# Designing a minibinder against a Sphaerotilaceae cytochrome C

The target is cytochrome C from Sphaerotilaceae.

Target sequence: MATKRSGAARMPARAVTTLAALALAATAAHAGRDTSRLPPNGHTPQLNYLQYCSGCHREDGRGAPAKGIPNMRGVLGHFLRVDGGREFIVKVPGVSHTPLADSDVAALMNWLLAGIAQPSTPSGTAPYTADEIARLRRERLVDVPGTRKQLVERLHGMGHAL

Starting binder: PVNLTPEERAAVKQIYDDLLKAFKKVRDVIDRLEDIRDGDGENADEIQEAIDILEAIRQAILNLMVEVHALL

Computed backbone of the complex, before any changes:
């Protein structure tokens, strides 16, 4: 008498939850992100900044560095000086996940770079467009802290304090 | 936008700036209450209720700023 049932009969609930998780992940990825369907909200960049950003970054962009919220004031534009930096500052979750149309995000980023970020914004910086924002928001950064660290290390090597 | 005289437009811009100052001050009050809440576990729920009211006030100030800006 040696009939031990293998553990294979005890996996249907785990297989179902795994398939449901994969199906949800596949439908989310397959749904794609078409932010062109979000209408502009008619608010100025300052009003959108106050609504979606200032709770963490404060009204002047100083952040709360002791709580892990970086200062943007006077330094944000330095990211435009390294490869990947222009993309990074849009791809951070606080920007990329914001419930704003791509045109509103573009206007917000351009407003930040023209105001709060000064004087760090390089002269001749091309403005963001809705199309560029759409492309950048379609693919999330996997490792935001690690990416920021690499960019900041390069900026420090160039002599820019962040 | 409405038809404002230059003097009326300047006054409406000042009202917007005053609302922005109020918005900032309410944030400062919330920050102080959060620090007290985090250091006082016994009263944290009551303190959080006050924070929630102040967050609603901040949102109302922002909604007013939207309406005031629409006059410009």

Every structure and binding outcome described here is a computational prediction rather than a measurement.

## The binder's face toward L47, L50 and E59 of the target

On the binder's first helix, Y16 hydrogen-bonds to the target's Q46 and rests against Q46 and L47. On its second, L62 lies against the target's L50 and Q51. If we introduce Y16K + L62R, should we expect the binder to improve?

No, expect a steep decline, with no reliable bound structure. Two positive charges probably sit badly beside the target's leucines, though either edit could be responsible.

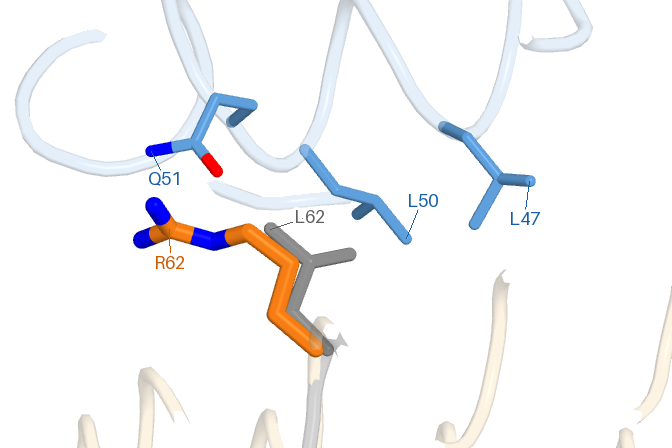
L62R overlaid on the earlier pose near L47, L50 and Q51, with the old side chain gray, the new one orange and target residues blue. Only one of the repeated predictions is pictured each time, with dashes for its possible hydrogen bonds; the description keeps to bonds found in a majority of the models.

F23, on the first helix, contacts the target's L50 and E59. Would you expect F23I to help engagement?

No, predicted engagement seems unaffected, so we keep the starting design. The smaller isoleucine only grazes E59, but binder R27 and D28 gain salt bridges to target E59 and R62, perhaps compensating.

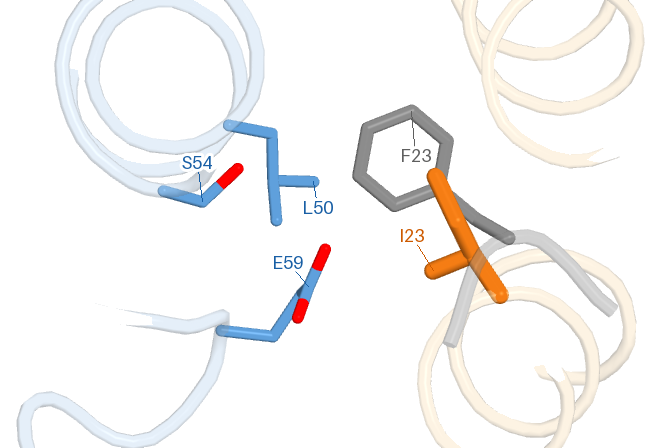
F23I beside the target's L50, S54 and E59.

One turn from F23, binder L20 also leans on the target's L50. Does L20Y + F23I give better predicted affinity?

Yes, and this becomes the running best. Y20 touches the target's Q46 and L50 and hydrogen-bonds to the backbone of E59. Binder R27 and D31 gain salt bridges to target E59 and R62. Since F23I alone was neutral, the gain seems to involve tyrosine, alone or through the pairing.

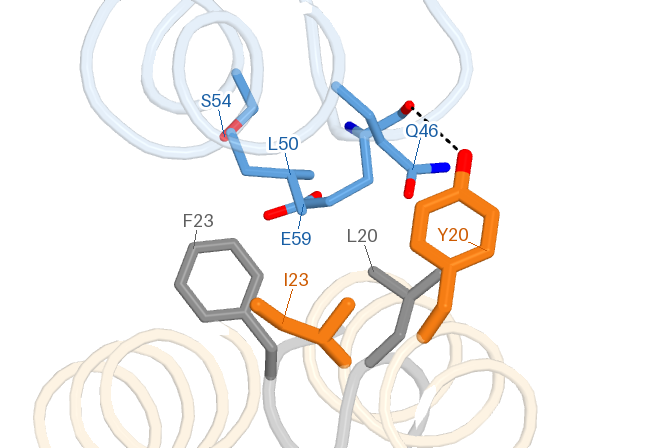
L20Y + F23I with the target's Q46, L50, S54 and E59.

Binder D28 pairs with the target's R62, while on the second helix M65 touches target L50 and V66 touches H43 and L47. Is the D28Q + M65Y + V66T variant predicted to bind less well than the running best?

Yes, much less well. Y65 contacts both leucines, but Q28 loses the salt bridge and T66 trades its packing for a hydrogen bond to target Q51. Binder Y16 also loses its bond to Q46 and its contact with L47. The edits may together unsettle the fit.

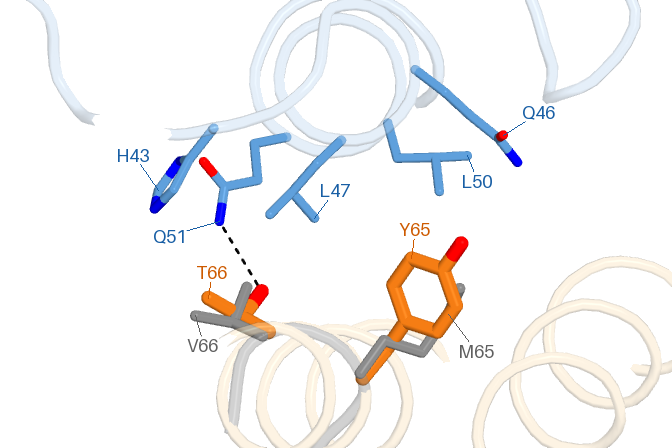
M65Y + V66T near target H43, Q46, L47, L50 and Q51, with the old binder overlaid on the new pose.

The binder's R58, on the second helix, forms a salt bridge with target E59. Further along, L62 and V66 cover the target's two leucines. What happens to predicted binding with R58A + L62H + V66I?

It gets far weaker, and no trustworthy pose emerges. Losing a charge pair while making a nonpolar contact more polar could explain this, but the edits cannot be separated.

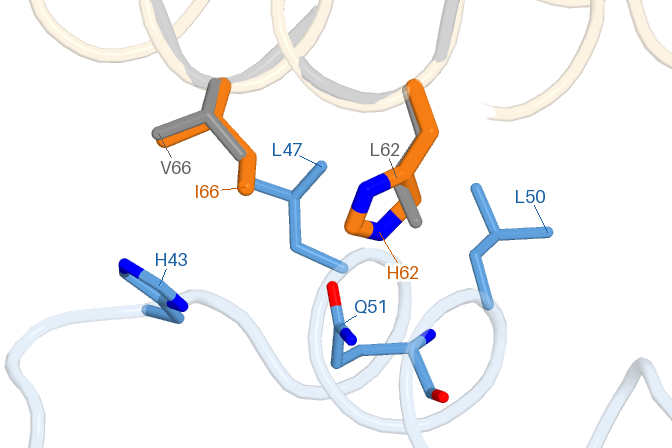
L62H + V66I overlaid on the earlier pose near target H43, L47, L50 and Q51.

## The charged edge and the leucine patch

Binder R27 lies against the target's R58 and forms a salt bridge with E59. Binder D28 pairs with target R62, and L62 still meets L50 and Q51. If we introduce R27K + D28E + L62R, should we expect an improvement?

No, expect a sharp decline and an uncertain placement. The first two edits preserve charge, so suspicion falls on arginine at binder position 62, although altered side-chain reach could matter too.

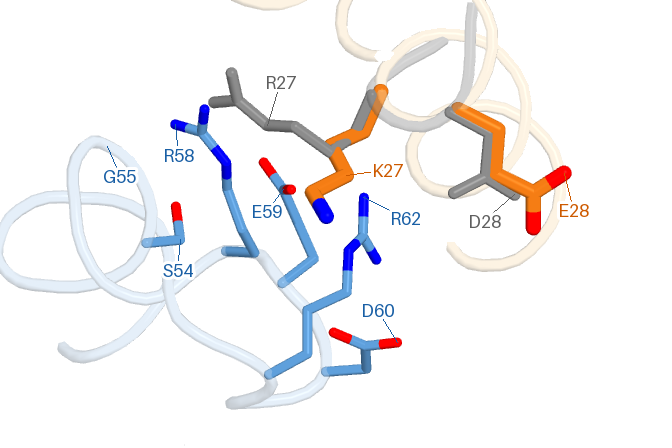
R27K + D28E overlaid on the earlier pose near target R58, E59 and R62.

Binder Y16 bonds to target Q46 and touches L47, D38 at the end of the first helix brushes target K67, and V66 meets H43 and L47. Would you expect Y16F + D38F + V66Q to help?

No, it should hinder engagement. Q66 keeps valine's contacts, and F38 finds no lasting partner. F16 still touches L47 but lets go of Q46, so the missing hydroxyl is one plausible cause.

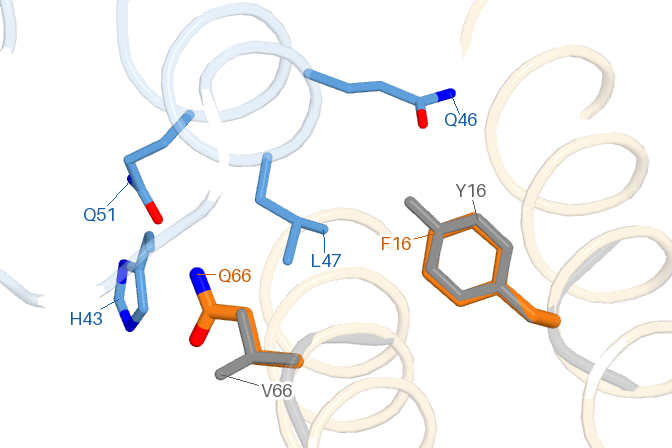
Y16F + V66Q near target H43, Q46, L47 and Q51, with the old binder overlaid on the new pose.

Binder Y20 touches target Q46 and L50 and bonds to the E59 backbone, while L62 sits against L50 and Q51. Does Y20F + L62Y give better predicted affinity?

No, far poorer, with no dependable pose. Phenylalanine cannot make that hydrogen bond, and a tyrosine at 62 may crowd the target's helix. Neither explanation is tested separately here.

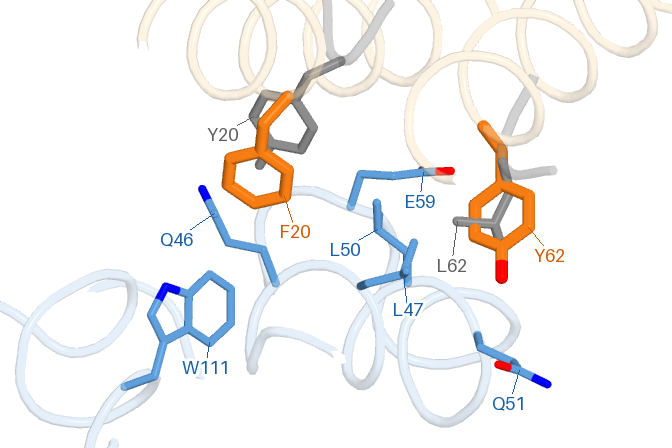
Y20F + L62Y with the target's Q46, L50, Q51 and E59.

Return to binder V66, against the target's H43 and L47. Is the V66K variant predicted to bind less well than the running best?

No, it binds better in the prediction, and we carry it forward. K66 retains both contacts and adds a hydrogen bond to target Q51. Lysine's long carbon chain can lie along a leucine while its amine reaches a polar partner. Threonine and glutamine, tried alongside other edits, each did only one of those jobs.

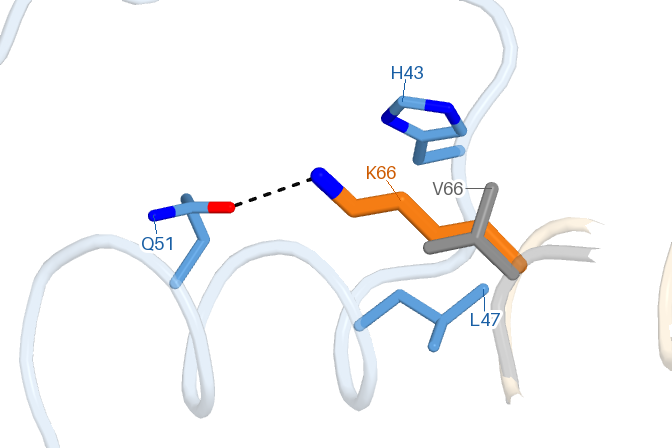
V66K with the target's H43, L47 and Q51.

## The rim of the interface

Late in the binder's first helix, D35 just skims the target's K67. What happens to predicted binding if we go with D35E?

Very little, and the running best stands. E35 keeps the charge but holds no persistent contact, suggesting that this marginal interaction contributes little.

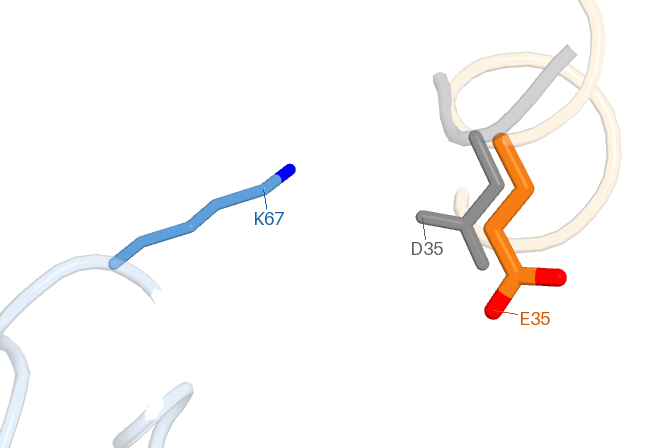
D35E near the target's K67.

I57, on the binder's second helix, has no regular contact with the target. If we introduce I57T, should we expect an improvement?

No, expect no meaningful change, so I57 stays. Threonine also remains clear of the target, which probably explains the indifference.

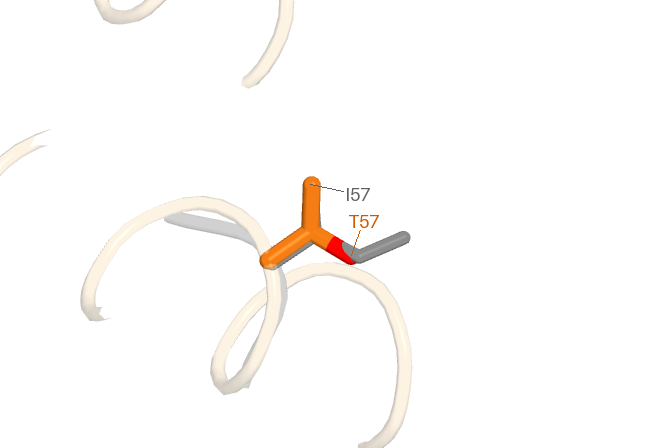
I57T, with no target residue close enough to draw.

## Around the target's Q51 and E59

Binder K24 rests on target E59, Q59 hydrogen-bonds to target Q51, and L62 contacts L50 and Q51. Would you expect K24F + Q59N + L62V to help?

No, engagement should suffer. F24 still meets E59, but N59 loses its hydrogen bond and V62 retains only L50. The salt bridge from binder D28 also disappears. Both shortened side chains fall away from Q51, so reach may be the problem.

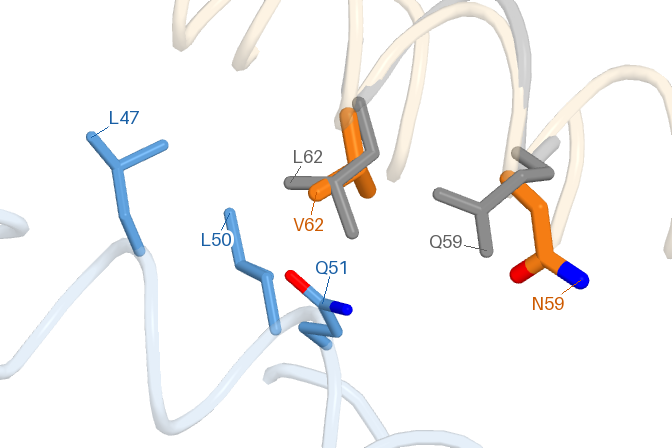
Q59N + L62V with the target's L47, L50 and Q51.

Binder R27 touches target R58 and pairs with E59, and L62 lies on L50 and Q51. Does R27N + L62D give better predicted affinity?

No, much poorer, and the binder has no convincing placement. Asparagine cannot form the salt bridge, and burying aspartate against a leucine is generally costly. Both may contribute.

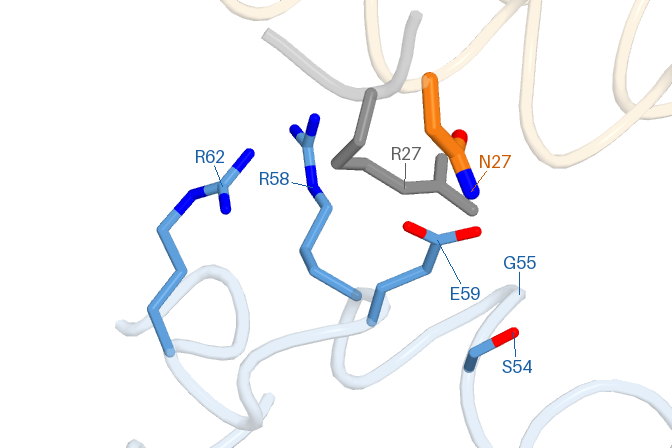
R27N near the target's S54, G55, R58, E59 and R62.

Binder Y20 now contacts target L50 and bonds to the E59 backbone. Is the Y20L variant, which restores the original residue, predicted to bind less well?

No, about as well, and we retain tyrosine. L20 touches target Q46 instead and makes no hydrogen bond. That tempers the earlier lesson: with K66 present, the tyrosine's bond appears dispensable, and the contacts do not fully explain its earlier benefit.

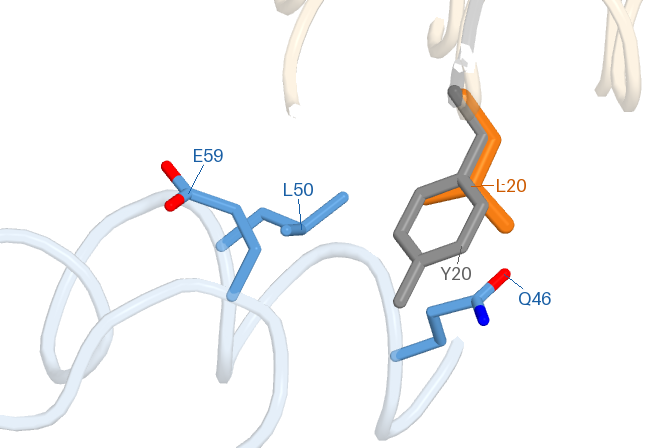
Y20L with the target's Q46, L50 and E59.

P1, at the binder's tip, makes no sustained target contact. K24 rests on target E59, and D28 pairs with target R62. What happens to predicted binding with P1S + K24L + D28R?

It improves, giving a new running best. L24 keeps the E59 contact and binder I23 now settles against E59 too, while S1 and R28 have no steady partners. Snugger packing along the glutamate's carbon chain may outweigh the lost salt bridge, but no single edit can take the credit.

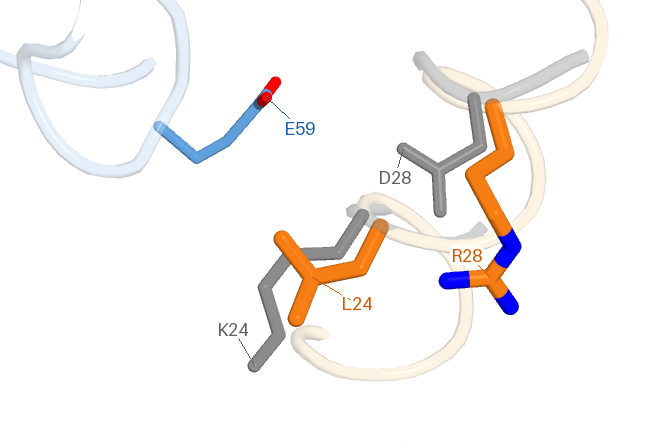
K24L + D28R near target E59, with the old binder overlaid on the new pose.

## The outer ends of the contact surface

Binder R37, near the end of the first helix, sits close to the like-charged K67 of the target. If we introduce R37L, should we expect an improvement?

No, expect a decline. L37 makes no stable target contact. Removing an apparent repulsion might seem helpful, and the contacts do not explain this result.

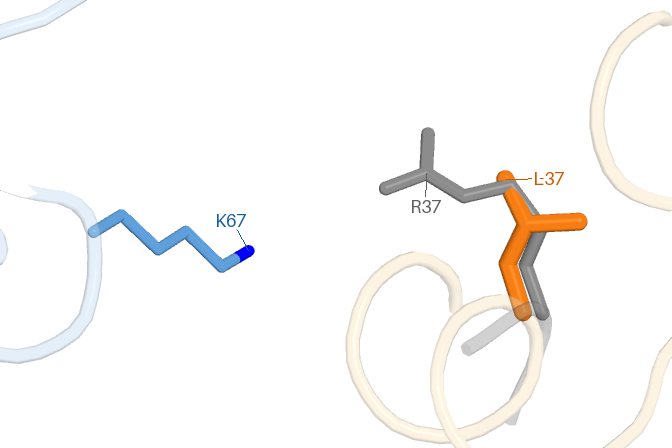
R37L near the target's K67.

Binder I23 lies on target E59, E34 pairs with target R58, and H69, near the end of the second helix, touches T44 and L47. Would you expect I23K + E34Y + H69V to help?

No, it should hinder engagement severely, leaving no credible pose. The edits add charge at a packing position, remove a salt-bridging acid and shrink a contact residue. Any of these might be responsible.

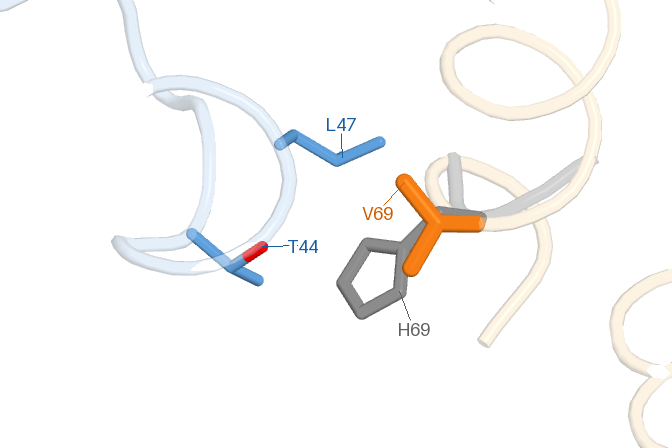
H69V overlaid on the earlier pose near target T44 and L47.

The binder's R58 now hydrogen-bonds to the backbone of target L50. Does R58Y give better predicted affinity than the running best?

No, far poorer, with no well-defined pose. This single edit shows that the position matters. A rigid ring probably cannot replace arginine's flexible, positively charged hydrogen-bond donor, consistent with the decline in the design containing R58A.

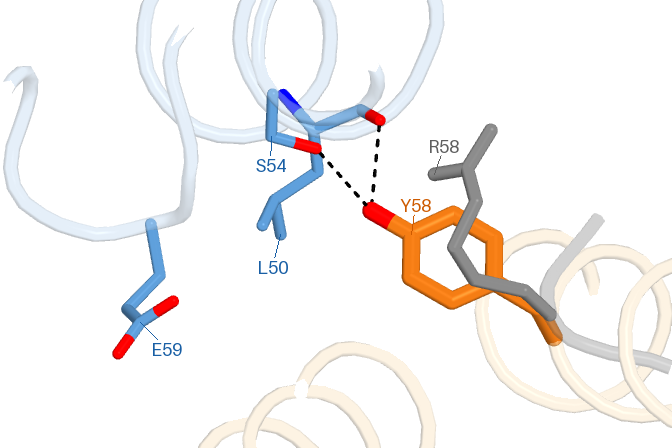
Binder R58Y with the target's L50, S54 and E59.

## What this target wants from a binder

The best design carries P1S + L20Y + F23I + K24L + D28R + V66K. It is predicted to bind far better than the starting design, with a confidently modelled interface.

Final binder: SVNLTPEERAAVKQIYDDLYKAILKVRRVIDRLEDIRDGDGENADEIQEAIDILEAIRQAILNLMKEVHALL

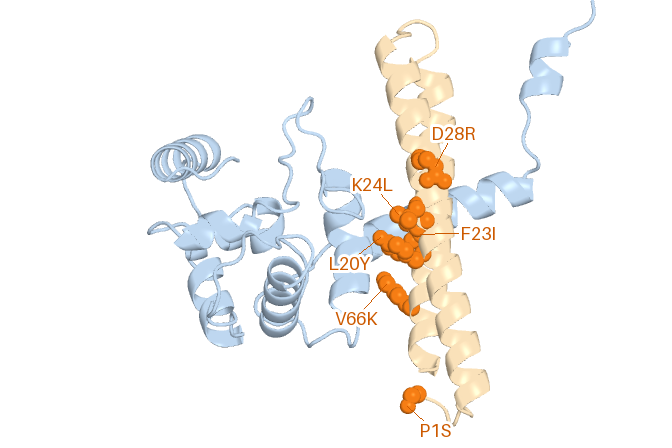
The final complex, with the target pale blue, the binder pale orange and side chains changed from the start as orange spheres.

The predictions favor covering the target's L47 and L50 with nonpolar surfaces, supplied by binder Y16, Y20, L62, M65, K66 and H69. Position 20 accepts tyrosine or leucine in the later background. Around that patch they favor side chains long enough to hydrogen-bond: Y16 to target Q46, Q59 and K66 to target Q51, and the binder's R58 to the L50 backbone. The clearest single-edit evidence supports arginine at 58 and lysine at 66.

At the charged edge, the favored design packs I23 and L24 against target E59 and pairs R27 with it. Binder acids meet the target's bases: D31 with R58 and R62, E34 with R58, and D38 with K67. Positions 35 and 57 tolerate the edits tried, and the D28 salt bridge appears expendable.

The predictions argue against tyrosine at binder position 58 and leucine at 37. They also suggest keeping Y16 and L62, since every design replacing either fared worse, though always with other edits present. Above all, avoid charged or bulky replacements for L62, where the binder meets the target's L50 and Q51.